User: What surface does this nanobody cover on ribosomal RNA small subunit methyltransferase G from Mycoplasma mycoides subsp. mycoides SC?

Target: MFSNWDIFLNYKNFTINQEIKNKLDLYYQILIQENQKYNLTRITELNEVFEKHFLDSLLFVEQFQIIDQKIADIGTGAGFPGIVLKIFFPNIKLTLIESNNKKANFLKYLVQKLELNNVEILNKRAEELNEYKEHLI

Starting binder: EVQLVESGGGVVQPGRSLRLSCAASGFTISDYYMSWVRQAPGKGLEWIGDIFASGSTIYNPSLKSLVTISRDDSTNTLYLQMNSLRAEDTAIYYCAKDSESNLGEPDLWGKGTLVTVSS

Computed backbone of the complex, before any changes:
């Protein structure tokens, strides 16, 4: 079980609470279980996943104010950064675009278990979705 | 006939442990993701955990230290072990079979077994 939560403190644009901790722990459990089937990530050690995937997803957007925007994440694979952003900013409207059927199924399972609302998963190529271009991350 | 039947519920004192059973017929439980879900009086459904076809388990983080899911393939039976029971664990407990085509969306439910935790 992850315990070094202090790595998420002292940032201007996001905060961490117990609900977020619970969702990140579950995300890690699901990621490691499903990674053996789908090769979602080479990074599987607990502290490295939290630093190099979870925290790193947030630091990428630290320069932006995230409130309730529409965000599209193309080729998200294991859900980075889109799912991490949704966990910390539950009011965004997230679209995950993933052309690989097995990865899209992983994302559907993940979103359901994390109880994330307003998440759409599209198993399509990005070129077919002109209406999402201005929300890309 | 394809069905799930939960048993082992009843009245227990706080702090005690209880093991629930879920007998499956008409299909092999080790071929599917299986779930335990509960519903407290006047509340919505609360997911407890899943067991994968491989036998690996995941749990609702708020319940993870209190519950253990296991399976006996020789009897086609799913189990939920609950420890350190509290009054808020009073609920109807259901087992469920996940759909192969829509993971996380059960397509078969048992009728439930009532657990009452009362001092």

Advisor: It covers a helical surface that mixes greasy and polar side chains. The binder's CDR2 lies against target Q29, I30, Q33, Y109 and K113, with CDR1, CDR3 and framework residues touching nearby. Numbering is sequential along each chain, not by an antibody scheme. All structures and binding outcomes here are computed, and none is measured.

User: What does S56N+G104L do in the first round?

Advisor: S56N+G104L comes out behind in the prediction, so the start remains the working design. Binder S56 hydrogen-bonds to target Q33, and the backbone of binder G104, in CDR3, to target Q112. The variant has no reliable pose. Leucine may restrict a backbone shape that glycine allows, but the two mutations cannot be judged separately.

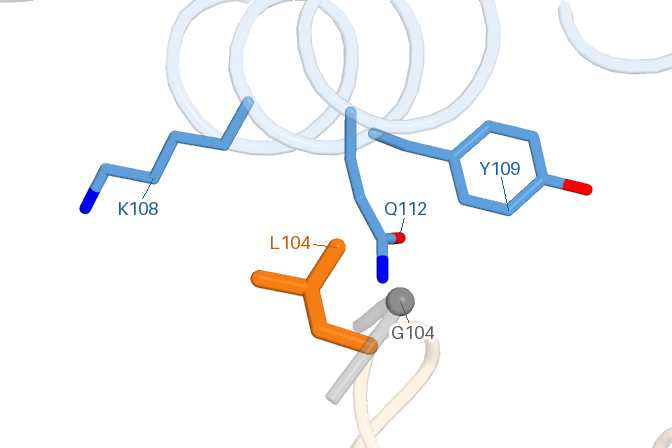
Binder G104L is shown near target K108, Y109 and Q112, with the old residue gray, the new one orange and the target's residues blue. Here and below, any dashes link polar atoms that lie close in one sampled model; a bond that most other predictions lack is treated as absent in the text.

User: How about S54M?

Advisor: Predicted binding is weaker with S54M. Binder S54, in CDR2, only grazes target Q33, and the methionine variant cannot be placed with confidence. So faint a contact does not explain the loss.

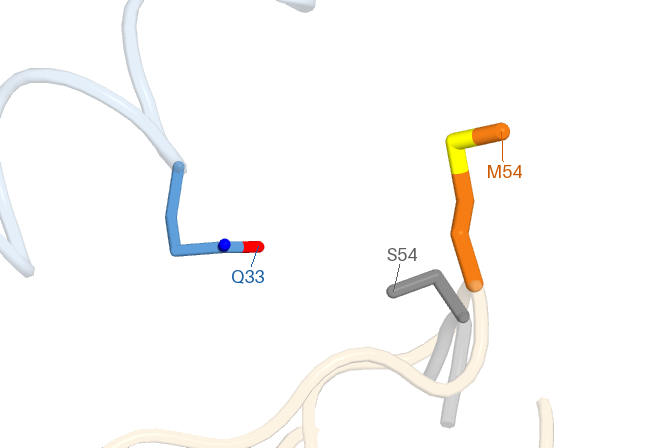
Binder S54M is shown beside target Q33.

User: What happens with I58F?

Advisor: I58F is inferior by the score. Binder I58, in CDR2, nestles against target Q29, I30 and Y109. Where phenylalanine would sit is uncertain, but its broad, rigid ring may fit poorly in a space that suits a branched aliphatic chain.

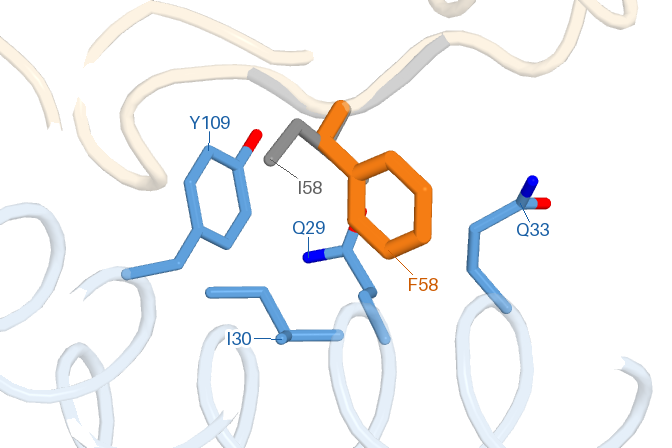
Binder I58F is laid onto the earlier design's pose, with target Q29, I30, Q33 and Y109.

User: And I58Y+L103V?

Advisor: I58Y+L103V is predicted to be harmful. Binder I58 and the CDR3 residue L103 both rest on target Y109, and no dependable arrangement emerges once they are replaced. Tyrosine may share phenylalanine's shape problem, and the shorter valine may lose reach, though this round isolates neither.

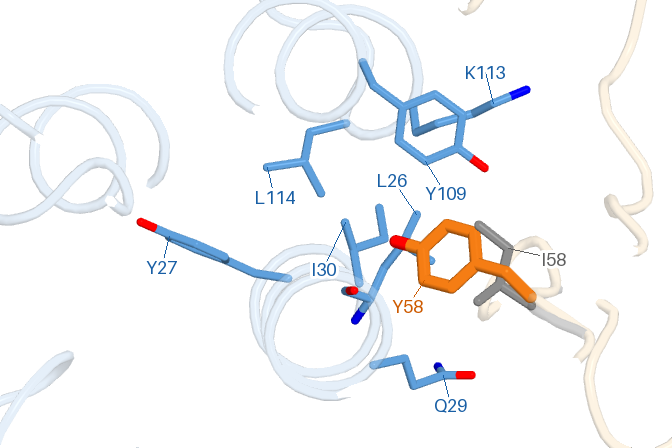
Binder I58Y is overlaid on the earlier design's pose, among target residues including Q29, I30 and Y109.

User: How does S56L fare?

Advisor: S56L is predicted to be harmless, ranking about level, and the working design keeps serine. The hydrogen bond from binder S56 to target Q33 gives way to leucine packing against the same residue, while binder framework W47 loses its contact with target L26. The new packing may roughly offset those losses.

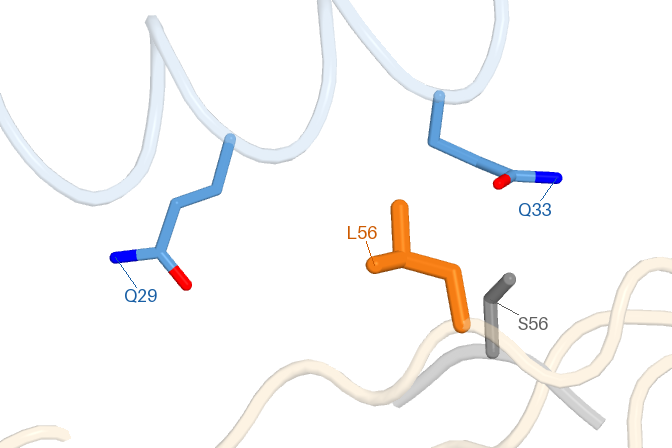
Binder S56L is shown with target Q29 and Q33.

User: What about I58T?

Advisor: I58T is predicted to destabilize the complex. Threonine is branched like isoleucine but smaller and more polar, so it may cover target Q29, I30 and Y109 less well, although its pose is unresolved. With the aromatic variants, this suggests that binder position 58 prefers a medium-sized aliphatic side chain.

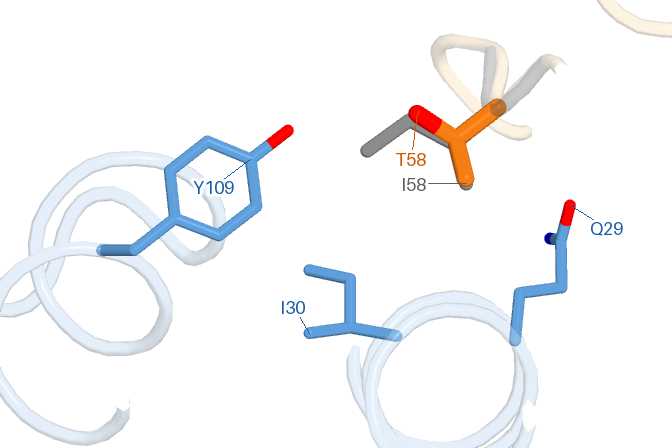
Binder I58T is placed on the earlier design's pose, beside target Q29, I30 and Y109.

User: What does Y33F+S56G give?

Advisor: Y33F+S56G gives weaker predicted binding. Binder Y33, in CDR1, hydrogen-bonds to target K37 and leans on target Y109, while binder S56 bonds to target Q33. The pair removes both hydroxyl groups and leaves no trustworthy pose. Either loss could matter, as could glycine's extra flexibility.

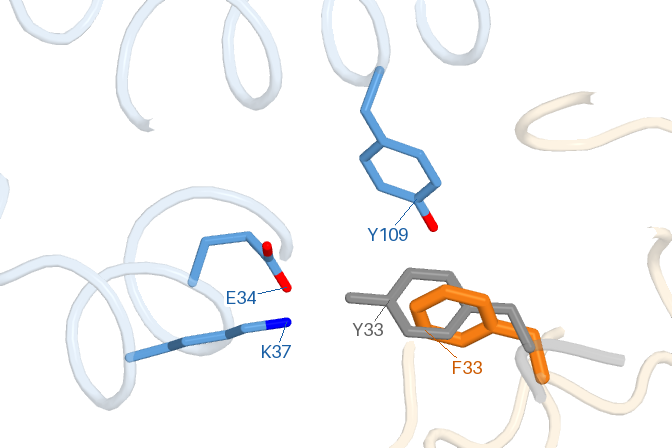
Binder Y33F is shown with target E34, K37 and Y109.

User: How does L103P compare?

Advisor: L103P comes out ahead in the prediction and enters the working design. Where binder L103 touches target Y109, proline lies against target N105, K108 and Y109. Binder E105 also gains packing and a hydrogen bond with target Q112, while binder Y33 loses its bond to target K37. Proline's ring restricts the backbone, which may hold CDR3 in a shape that follows the target helix.

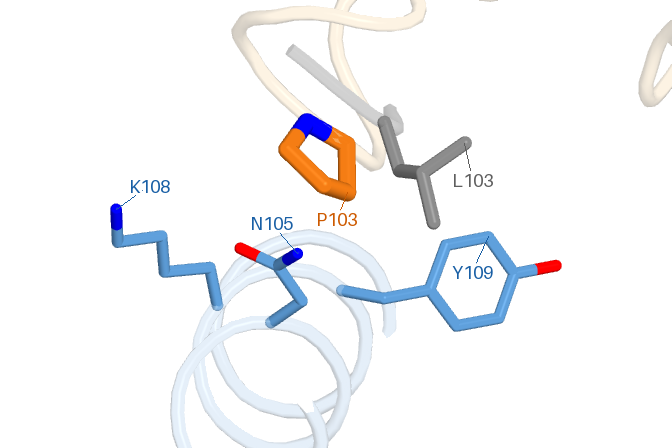
Binder L103P is shown against target N105, K108 and Y109.

User: On that background, what does D50P do?

Advisor: D50P is predicted to destabilize the complex greatly. Binder D50, in CDR2, forms a hydrogen bond with target Y109 and a salt bridge with target K113. Proline's side chain can supply neither, and it may also distort the strand it sits in. The variant has no convincing placement.

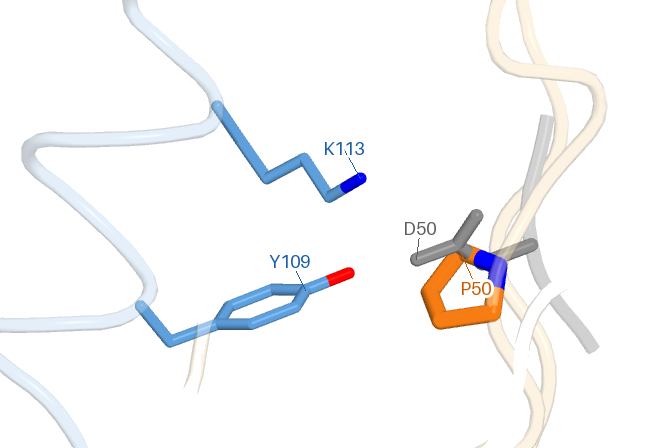
Binder D50P is shown near target Y109 and K113.

User: And Y59F?

Advisor: Y59F comes out about even in the prediction and is not carried forward. Binder Y59, in CDR2, only brushes target L26 and Q29. Phenylalanine makes a backbone hydrogen bond to target Q29, and binder Y33 regains its bond to target K37, with no clear net benefit. The hydroxyl at position 59 appears dispensable.

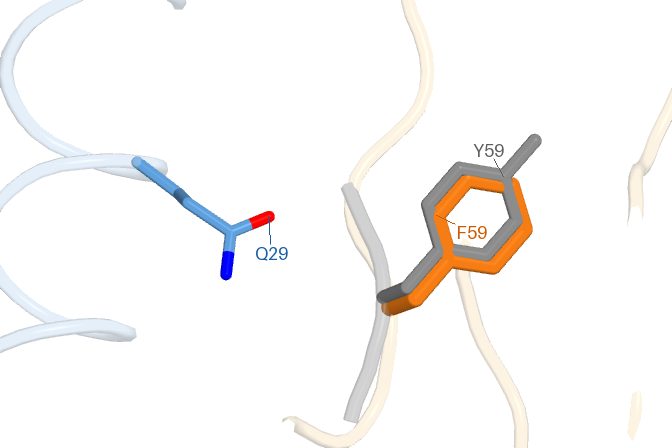
Binder Y59F is shown next to target Q29.

User: What comes of Y33F+F52L?

Advisor: Y33F+F52L is far inferior by the score. In the working design, binder Y33 hydrogen-bonds to target E34 and presses against target E34 and Y109, while binder F52, in CDR2, covers target Q33, E34 and Y109. The variant's contacts are uncertain. Taking a hydroxyl and an aromatic ring from the same patch may cost too much, but this round cannot divide the blame.

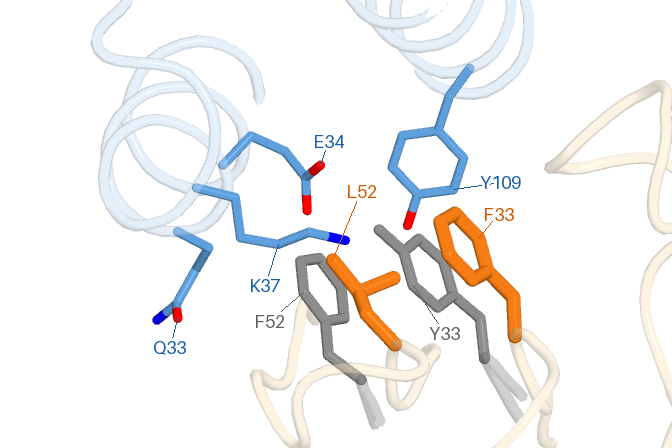
Binder Y33F+F52L is shown with target Q33, E34, K37 and Y109.

User: How about G104N+E105T?

Advisor: Predicted binding is much weaker with G104N+E105T. Binder G104 now just skims target Y109, Q112 and K113, whereas binder E105 lies against target Q112 and hydrogen-bonds to it. No reliable pose shows what replaces these contacts. Threonine may be too short to reach, or asparagine may disturb the CDR3 turn beside the proline.

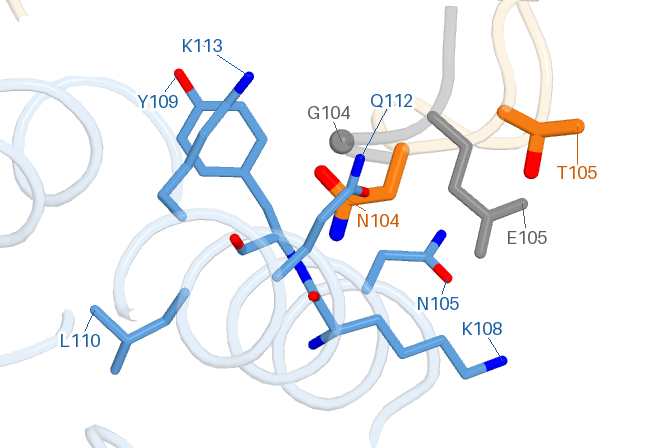
Binder G104N+E105T is shown among target residues including Y109, Q112 and K113.

User: What does F52L+S56H do?

Advisor: F52L+S56H is superior by the score, and both mutations join the working design. Binder L52 keeps only light contact with target Q33, E34 and Y109, where phenylalanine packs. Binder H56 stays against target Q33 and trades serine's hydrogen bond there for one to target Q36. Histidine's longer polar reach may explain the gain, though neither mutation is tested alone. Since F52L is tolerated here, suspicion in the Y33F+F52L round shifts toward Y33F or the combination.

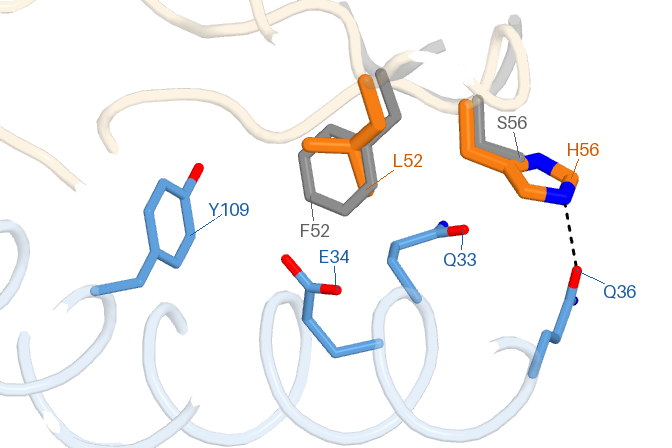
Binder F52L+S56H is shown with target Q33, E34, Q36 and Y109.

User: What happens with D50L?

Advisor: D50L falls far behind in the prediction. Leucine is close to aspartate in shape but cannot hydrogen-bond through its side chain to target Y109 or pair with target K113, and the variant finds no assured pose. Because both leucine and proline fare so poorly, the lost carboxylate is the likely common cause.

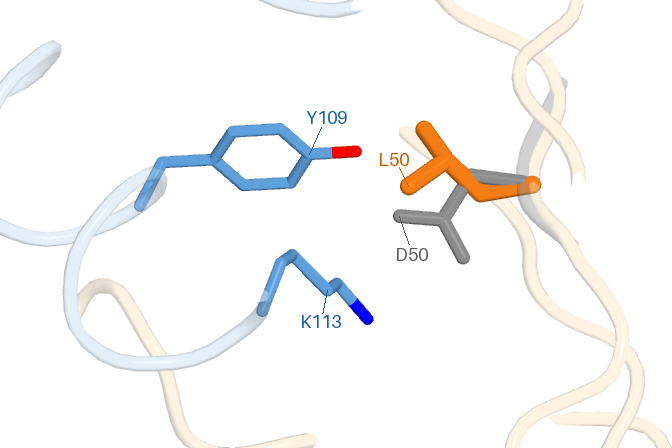
Binder D50L is laid onto the earlier design's pose, near target Y109 and K113.

User: And A53D?

Advisor: A53D is predicted to be helpful and is kept in the working design. Binder A53, in CDR2, has no consistent contact with the target, whereas aspartate forms a salt bridge with target K37. The gain plausibly comes from placing a negative charge within reach of that lysine without giving up an existing contact at this position.

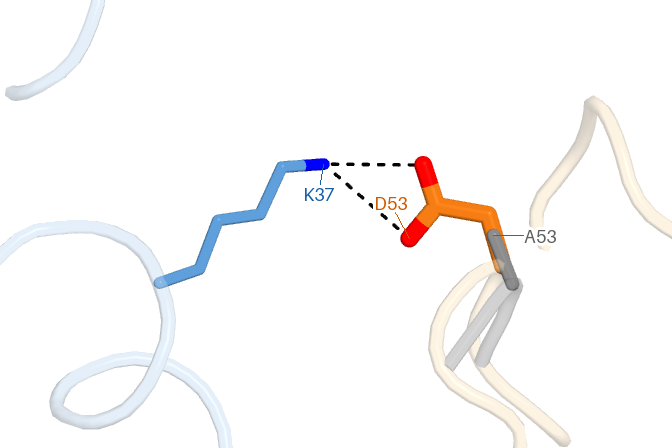
Binder A53D is shown beside target K37.

User: Which design ranks highest overall?

Advisor: The start plus F52L+A53D+S56H+L103P ranks highest. It comes out far ahead of the start in the prediction, with a confidently modelled interface.

Its sequence: EVQLVESGGGVVQPGRSLRLSCAASGFTISDYYMSWVRQAPGKGLEWIGDILDSGHTIYNPSLKSLVTISRDDSTNTLYLQMNSLRAEDTAIYYCAKDSESNPGEPDLWGKGTLVTVSS

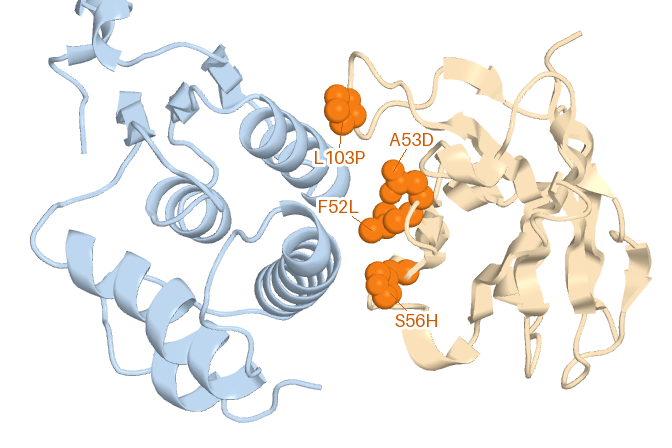
The whole final complex is shown with the target pale blue, the binder pale orange and the side chains that differ from the start as orange spheres.

User: What does this target want from a binder?

Advisor: The predictions favor close packing around target Y109, supplied by binder Y33, I58 and P103, together with acidic side chains facing the target's lysines. Binder D50 pairs with target K113 and bonds to target Y109, and binder D53 pairs with target K37.

Around these, the favored design makes hydrogen bonds from binder Y33 to target E34, from binder E105 to target Q112, and from the backbone of binder Y59 to target Q29. Binder H56 and L52 are favored as a pair. Both rest on target Q33 in the final model, where the histidine bonds to Q33 rather than Q36. Binder framework W47, P61 and K64 add packing across target N22, L26, Q29 and K113, but no round varies them.

The predictions argue most strongly against nonpolar replacements for binder D50. They also disfavor aromatic rings or threonine at binder position 58 and methionine at 54. They lean toward keeping binder Y33, G104 and E105 as well, although that evidence comes only from paired mutations.